# Stepwise side-chain swaps in a minibinder against a TetR family regulator

The target is a TetR family transcriptional regulator from Actinomycetes, possibly just one domain of it.

Target sequence: MLRHTLTAAARTRSGLRPHARALRESMSAVVHRVLTEARAAGGLAAGLDIDLETARLYALLDGLSLRAVAGEPDSPRAVLRHHLDTLP

Starting binder: MSKERRRRRRKFKRILLTDFKKVYASAEKEFDEVAKEEGKKKKSSKKSEEEEEEEEYSAKDIYKAKGKLLIGVLQDEEEEEEEEEE

Predicted complex (target, then binder):
Amino acid sequence: MLRHTLTAAARTRSGLRPHARALRESMSAVVHRVLTEARAAGGLAAGLDIDLETARLYALLDGLSLRAVAGEPDSPRAVLRHHLDTLP
Amino acid sequence: MSKERRRRRRKFKRILLTDFKKVYASAEKEFDEVAKEEGKKKKSSKKSEEEEEEEEYSAKDIYKAKGKLLIGVLQDEEEEEEEEEE
């Protein structure tokens, strides 16, 4: 009984799978789009590698968010702010 | 940081805040609705939460923290700038 619930929920959450993918894709796509728009608008360096910086920011958000849920909200915010402030 | 670079950073952050808020709000609402349906099964395990929290935070919790972290930082900075204009 118990194992069926865990396995089914993890693998057969077909109703969640499209939503979870959309959430992940939307956030990554937003980062990519924002960096592209910001570069084009002169808010970031003209030679910025959008694909690379998208991956960097997204990965940073993943790591900082884990620390934030663990109860360290001030440090993760400071790190994120610093990252955003130092982009070329 | 030069004045020109600060202005560039502000533009970047406003674009990021605007677009991210729209996408996150829509996605979070849908995610929470689906998780609420699945959460009916997880409510029984929530009773054991005190002894099982050592496992780690769920992907949903981390996703929500990503949105709160990014949007919160950007909104705080926007509010700070508005106060400076006063």
């Amino acid at each position: 009984m118990l194992r069926h619930t865990l396995t089914a929920a993890a693998r057969t959450r077909s109703g969640l799978r499209p939503h979870a993918r959309a959430l992940r894709e939307s956030m990554s796509a937003v980062v990519h789009r924002v960096l592209t728009e910001a570069r084009a608008a002169g808010g970031l360096a003209a030679g910025l590698d959008i694909d690379l910086e998208t991956a960097r920011l997204y990965a940073l958000l993943d790591g900082l968010s884990l620390r934030a849920v663990a109860g360290e909200p001030d440090s993760p915010r400071a790190v994120l702010r610093h990252h955003l402030d130092t982009l070329p | 940081m030069s004045k020109e670079r600060r202005r560039r950073r502000r533009k970047f952050k406003r674009i990021l805040l605007t677009d991210f808020k729209k996408v996150y709000a829509s996605a979070e609402k849908e995610f929470d609705e689906v998780a609420k349906e699945e959460g009916k099964k997880k409510k029984s395990s929530k009773k054991s939460e005190e002894e099982e929290e050592e496992e780690e935070y769920s992907a949903k919790d981390i996703y929500k923290a990503k949105g709160k972290l990014l949007i919160g930082v950007l909104q705080d900075e926007e509010e700070e700038e508005e106060e400076e204009e006063e």

All structures and outcomes here are computed predictions, not measurements.

## 1. Arg9Leu + Glu38Ala + Lys66Met

Binder Arg9 touches target Asp85, Glu38 grazes target Arg13, and Lys66 bonds to target Tyr58 and Asp62. Carrying these swaps, the binder is predicted to be about unchanged in binding, so the start remains the current lead. Met66 loses the salt bridge but lies against target Tyr58 and Leu61, which may compensate.

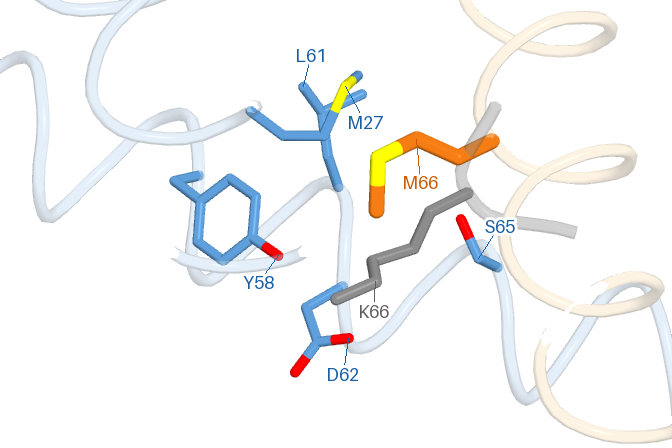
Lys66Met by target Tyr58, Leu61 and Asp62, with the old side chain gray, the new one orange and target residues blue. These views use one predicted model apiece and draw its polar contacts as dashes; the text counts only contacts that most of the models share.

## 2. Arg8Ile + Asp76Glu

Binder Arg8 rests on the target's Gly42–Gly43 loop, and Asp76 pairs with target Arg77. This variant is predicted to bind better and becomes the current lead. Ile8 covers target Ala41 and Gly43, a small patch that plausibly suits a compact hydrophobe, while Glu76 keeps the salt bridge. Binder Arg9 also shifts from target Asp85 toward Gly43. Either swap could be responsible.

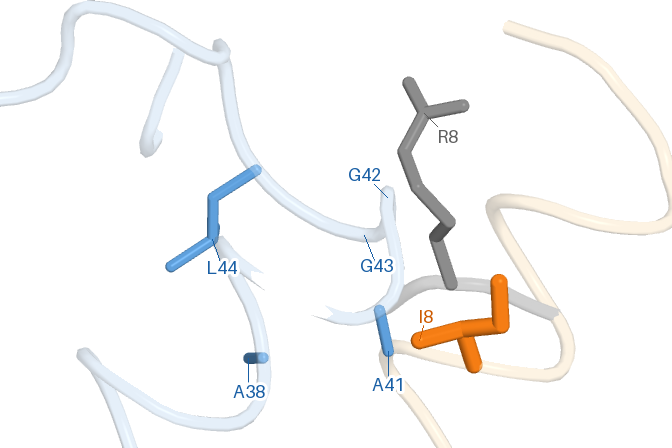
Arg8Ile by target Ala41, Gly42 and Gly43.

## 3. Arg9Gln + Phe20Asn

Binder Arg9 now hydrogen-bonds to the backbone of target Gly43, Leu87 and Pro88, and Phe20 touches target Met27. With these swaps, the complex is expected to be less stable than the current lead's. Gln9 keeps only Gly43, and Asn20 puts a polar amide against greasy target Met27 and Val30. Both could cost something.

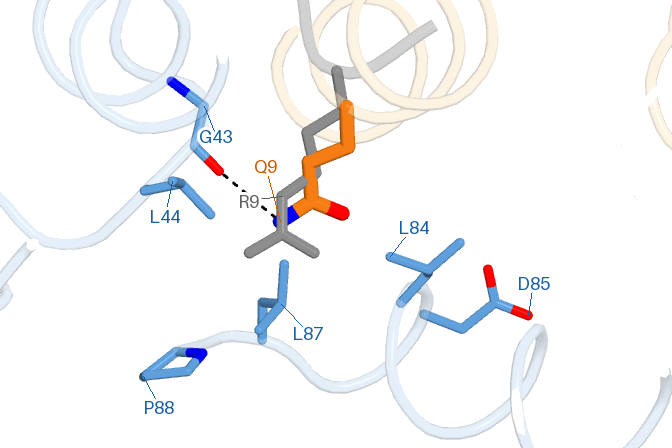
Arg9Gln by target Gly43, Leu87 and Pro88.

## 4. Arg9Tyr + Glu30Tyr

Binder Arg9 makes those same backbone bonds, while Glu30 only brushes target His19 and Leu23. Against the current lead, the variant roughly ties on predicted affinity and is not kept. Tyr9 lies on target Gly43 and Leu44 and bonds to the Leu84 backbone, perhaps replacing what arginine supplied. Tyr30 finds no steady partner.

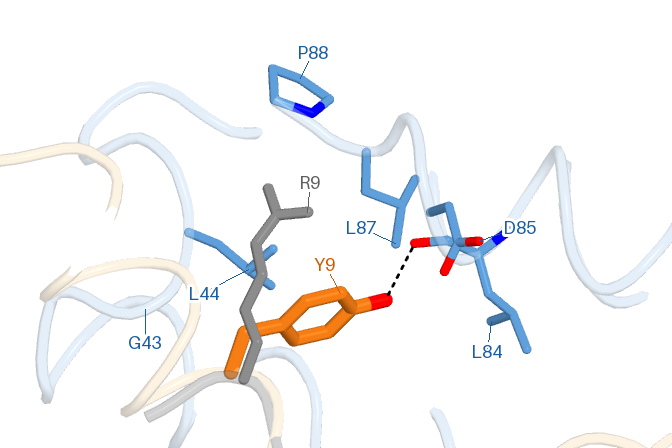
Arg9Tyr by target Gly43, Leu44 and Leu84.

## 5. Arg5Ile + Phe20Pro + Phe31Val

Binder Arg5 bonds to the target's Gly43 backbone, Phe20 contacts target Met27, and Phe31 contacts target Leu23. In the presence of these swaps, modelled binding appears greatly diminished. No reliable bound arrangement emerges, so there are no new contacts to read. Proline in the middle of the binder's first helix is the natural suspect, since it breaks helical hydrogen bonding, but it isn't tested alone.

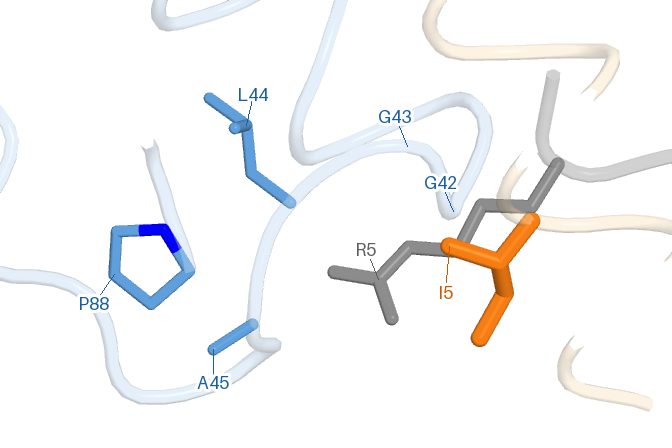
Arg5Ile by target Gly43 and Leu44.

## 6. Leu16Met + Leu70Ser

Binder Leu16 sits against target Val31 and Val34, and Leu70 against target Leu61 and Leu80. With these swaps in place, the target is predicted to be engaged far worse than by the current lead. The binder docks differently, with Met16 at target Leu57 and Leu84 and Ser70 bonded to target Glu37. Replacing a hydrophobic anchor with small, polar serine may have unseated it.

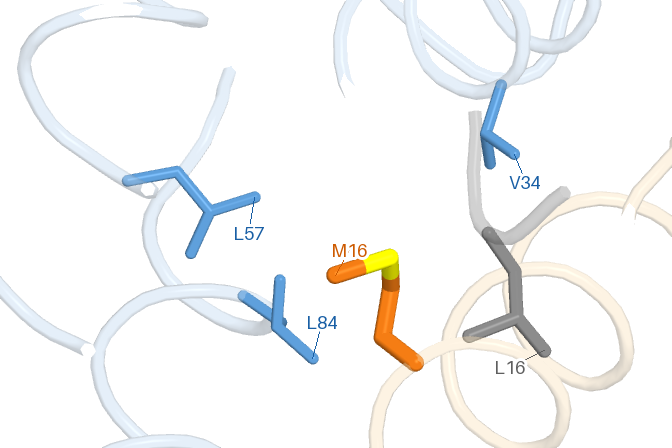
Leu16Met by target Val34, Leu57 and Leu84, with the old binder overlaid on the new pose.

## 7. Arg9Tyr + Asp19Ile

Binder Arg9 holds the target backbone at Gly43, Leu87 and Pro88, and Asp19 pairs with target Arg33. Carrying both swaps, the binder is impaired in predicted binding relative to the current lead. Tyr9 sits as in step 4, while Ile19 trades the salt bridge for contact with target Val30. Since step 4 was a tie, the lost charge pair is a plausible cause.

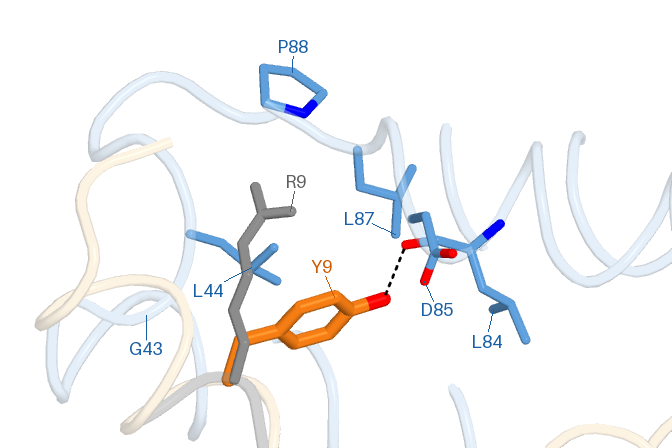
Arg9Tyr by target Gly43, Leu44 and Leu84.

## 8. Val23Ala + Glu30Asp + Lys66Arg

Binder Val23 touches target Ser26 and Met27, Glu30 skims target His19 and Leu23, and Lys66 pairs with target Asp62. The variant is predicted to bind much like the current lead, which stays. Ala23 keeps only faint contact, and Asp30 has no steady partner. Arg66 comes near the like-charged target Arg24 but preserves the salt bridge, which may explain the tolerance.

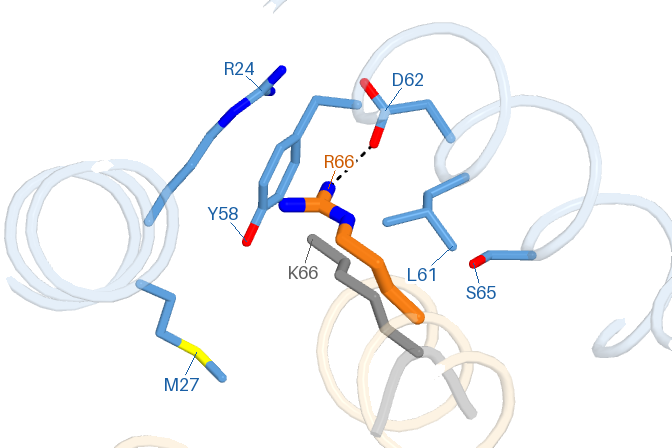
Lys66Arg by target Arg24, Tyr58, Leu61 and Asp62.

## 9. Lys13Leu

Binder Lys13 forms a salt bridge with target Asp85. Once the binder acquires leucine here, the complex is expected to be more stable, making this the current lead. Leu13 settles against target Leu84, and binder Arg9 gains a bond to that residue's backbone. This swap stands alone, so the gain is its own; hydrophobic contact is probably worth more here than an exposed charge pair.

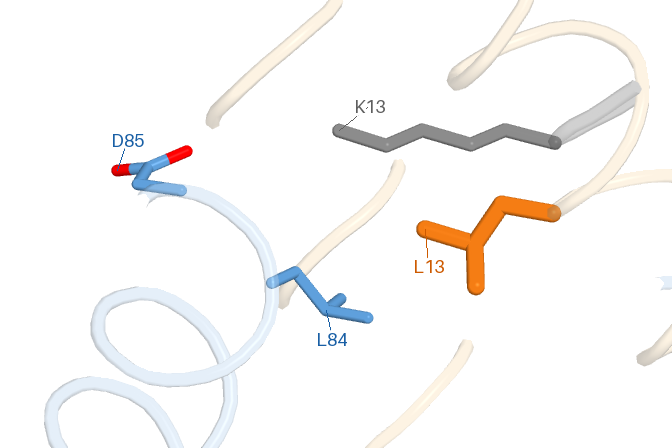
Lys13Leu by target Leu84 and Asp85.

## 10. Arg5Gly

Binder Arg5 now just skirts the target's Gly42–Ala45 loop, Leu87 and Pro88. Against the current lead, the Arg5Gly variant loses on predicted affinity. Gly5 still grazes target Gly43, and such faint contacts don't explain the loss. Glycine may loosen the start of the helix.

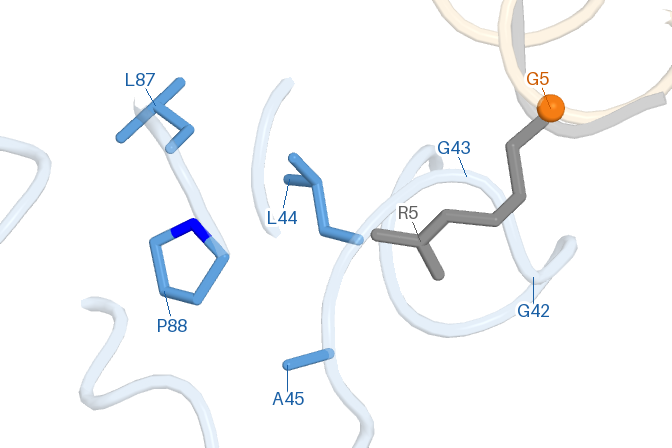
Arg5Gly by target Gly42 to Ala45, Leu87 and Pro88.

## 11. Leu69Ile

Binder Leu69 leans on target Leu64 and Pro76. In the presence of Leu69Ile, computed binding appears essentially unaffected, and the current lead stays. Ile69 also reaches target Leu61 and Leu80, but binder Ile62 loses target Leu66. This hydrophobic patch seems to accept either isomer.

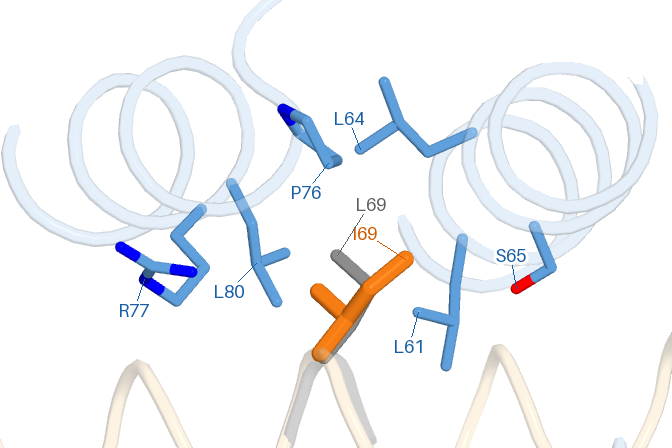
Leu69Ile by target Leu61, Leu64, Pro76 and Leu80.

## 12. Glu51Asp + Glu56Asp + Gly72Asn

Binder Glu51 has no steady partner, Glu56 brushes target Arg13, and Gly72 brushes target Arg77. With these swaps in place, the target is engaged worse in the model than by the current lead. None of the new residues makes lasting contact. Binder Val23 and Asp61 lose target Ser26 and Val69, respectively, suggesting an indirect effect, but the cause is unclear.

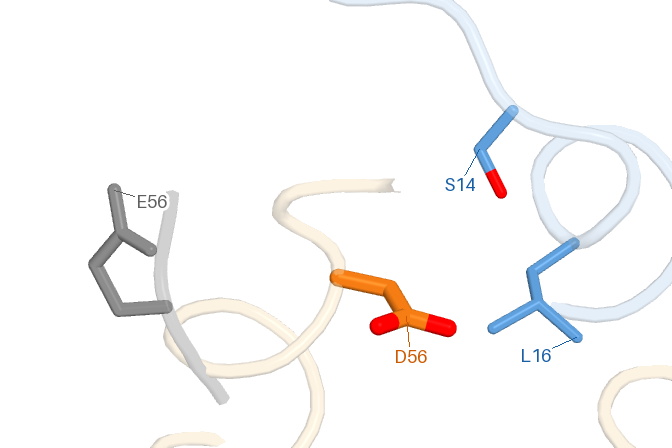
Glu56Asp by target Ser14 and Leu16, with the old binder overlaid on the new pose.

## 13. Arg9Tyr + Ser58Thr

Binder Arg9 bonds to the backbone of target Gly43, Leu84, Leu87 and Pro88, and Ser58 grazes target Arg11. Carrying this pair, the binder is predicted to be impaired relative to the current lead. Tyr9 merely touches target Leu84, without the backbone bond it made in step 4, and Thr58 has no steady partner. Tyrosine may substitute less well in this background, though Thr58 could contribute.

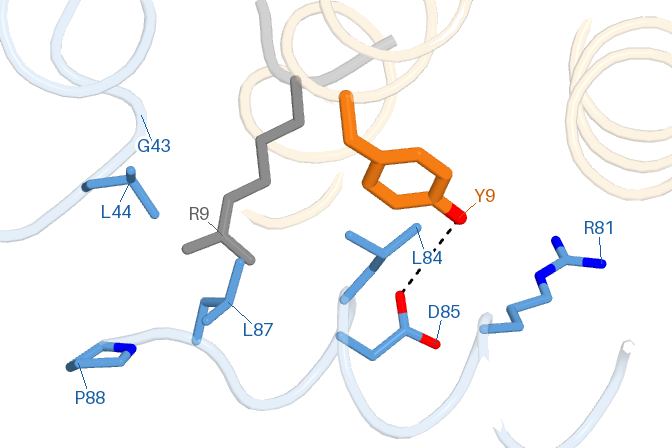
Arg9Tyr by target Gly43, Leu84, Leu87 and Pro88.

## 14. Phe31Leu + Ala59Leu + Leu69Ile

Binder Phe31 touches target His19, Ala59 has no steady partner, and Leu69 meets target Leu64 and Pro76. The variant is predicted to bind better and becomes the current lead. Leu31 keeps His19, Leu59 reaches target Ala20, and Ile69 adds target Leu61, Ser65 and Leu80. Binder Tyr24 and Tyr63 also close onto target Leu23. Leu69Ile alone was a tie, so the gain probably needs one or both new leucines, perhaps through fuller hydrophobic packing.

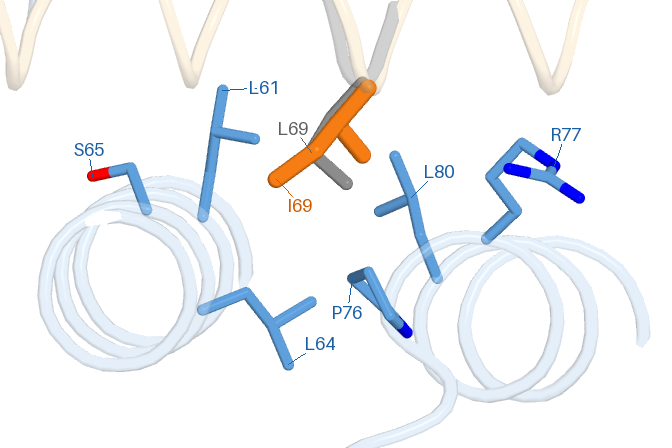
Leu69Ile by target Leu61, Leu64, Ser65, Pro76 and Leu80.

## 15. Arg9Leu + Ile62Gln

Binder Arg9 ties the target's Gly43 loop to its C-terminal end, and Ile62 touches target Leu66. With these swaps, the complex is expected to be less stable than the current lead's. Leu9 makes only glancing contact, and Gln62 puts a polar group against target Leu66. Arg9Leu was tolerated in step 1, but arginine then had no backbone bonds to lose.

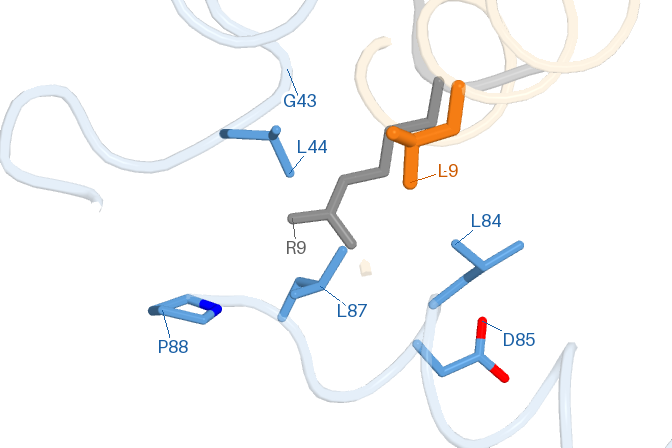
Arg9Leu by target Gly43, Leu44 and Leu84.

## 16. Leu13Asn + Tyr57Phe

Binder Leu13 contacts target Leu84, and Tyr57 lies on target Val69 and Ala70. Against the current lead, this variant loses heavily on predicted affinity. Asn13 still meets Leu84 but is polar and a poor helix former, while Phe57 has no steady target contact. Binder Leu59 also loses target Ala20. The damage could come from either swap or both.

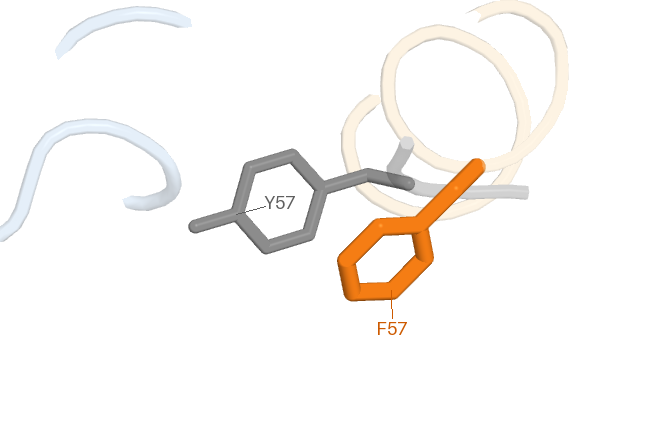
Tyr57Phe, with the old binder overlaid on the new pose and no target residue close enough to draw.

## 17. Arg5Gly + Val34Met + Asp61Ala

Binder Arg5 skims the target's Gly42–Ala45 loop, Val34 nestles against target Gly15, Leu16 and His19, and Asp61 touches target Val69. In the presence of these swaps, predicted binding appears sharply diminished relative to the current lead. Gly5 has no steady contact, Met34 keeps only His19, and Ala61 retains Val69. Arg5Gly was already unfavorable alone, and the longer methionine may fit poorly where valine sat.

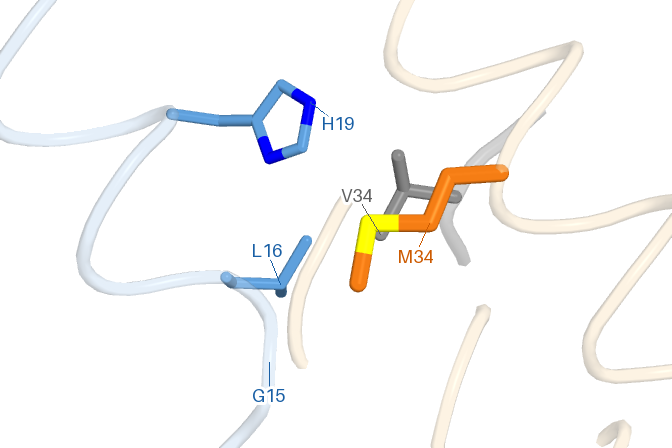
Val34Met by target Gly15, Leu16 and His19.

## What this target wants from a binder

The best design comes from step 14 and carries Arg8Ile + Lys13Leu + Phe31Leu + Ala59Leu + Leu69Ile + Asp76Glu. Its predicted binding is far better than the start's, with a confidently modelled interface.

Final binder: MSKERRRIRRKFLRILLTDFKKVYASAEKELDEVAKEEGKKKKSSKKSEEEEEEEEYSLKDIYKAKGKILIGVLQEEEEEEEEEEE

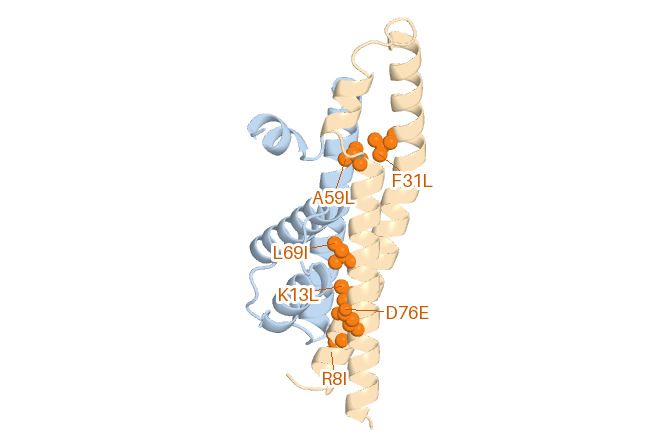
The final complex, with the target pale blue, the binder pale orange and side chains that differ from the start as orange spheres.

The predictions favor a broad hydrophobic face on the binder's first and third helices. On the first, Ile8, Phe12, Leu13, Leu16 and Phe20 cover the target from Met27 to Gly43, plus Leu61 and Leu84, while Leu31 and Val34 meet target His19. On the third, Leu59, Ile62, Tyr63, Ile69 and Leu70 cover target Ala20, Leu23, Leu61, Leu64 and Leu66, with loop residue Tyr57 on target Val69 and Ala70. Only Leu13 has a predicted benefit shown in isolation, and position 69 takes leucine or isoleucine.

Among polar residues, the favored design keeps binder Arg9 for bonds to the target backbone, Asp19 opposite target Arg33, Lys66 opposite target Asp62, and Glu76, Glu77 and Glu80 facing target Arg77 or Arg81. Position 66 seems forgiving, as variants with methionine or arginine tied.

The predictions argue against glycine at binder position 5. From combined swaps, and so less certainly, they also disfavor proline within the first helix, polar residues at 13, 20, 62 and 70, and giving up Asp19, Val34 or Tyr57.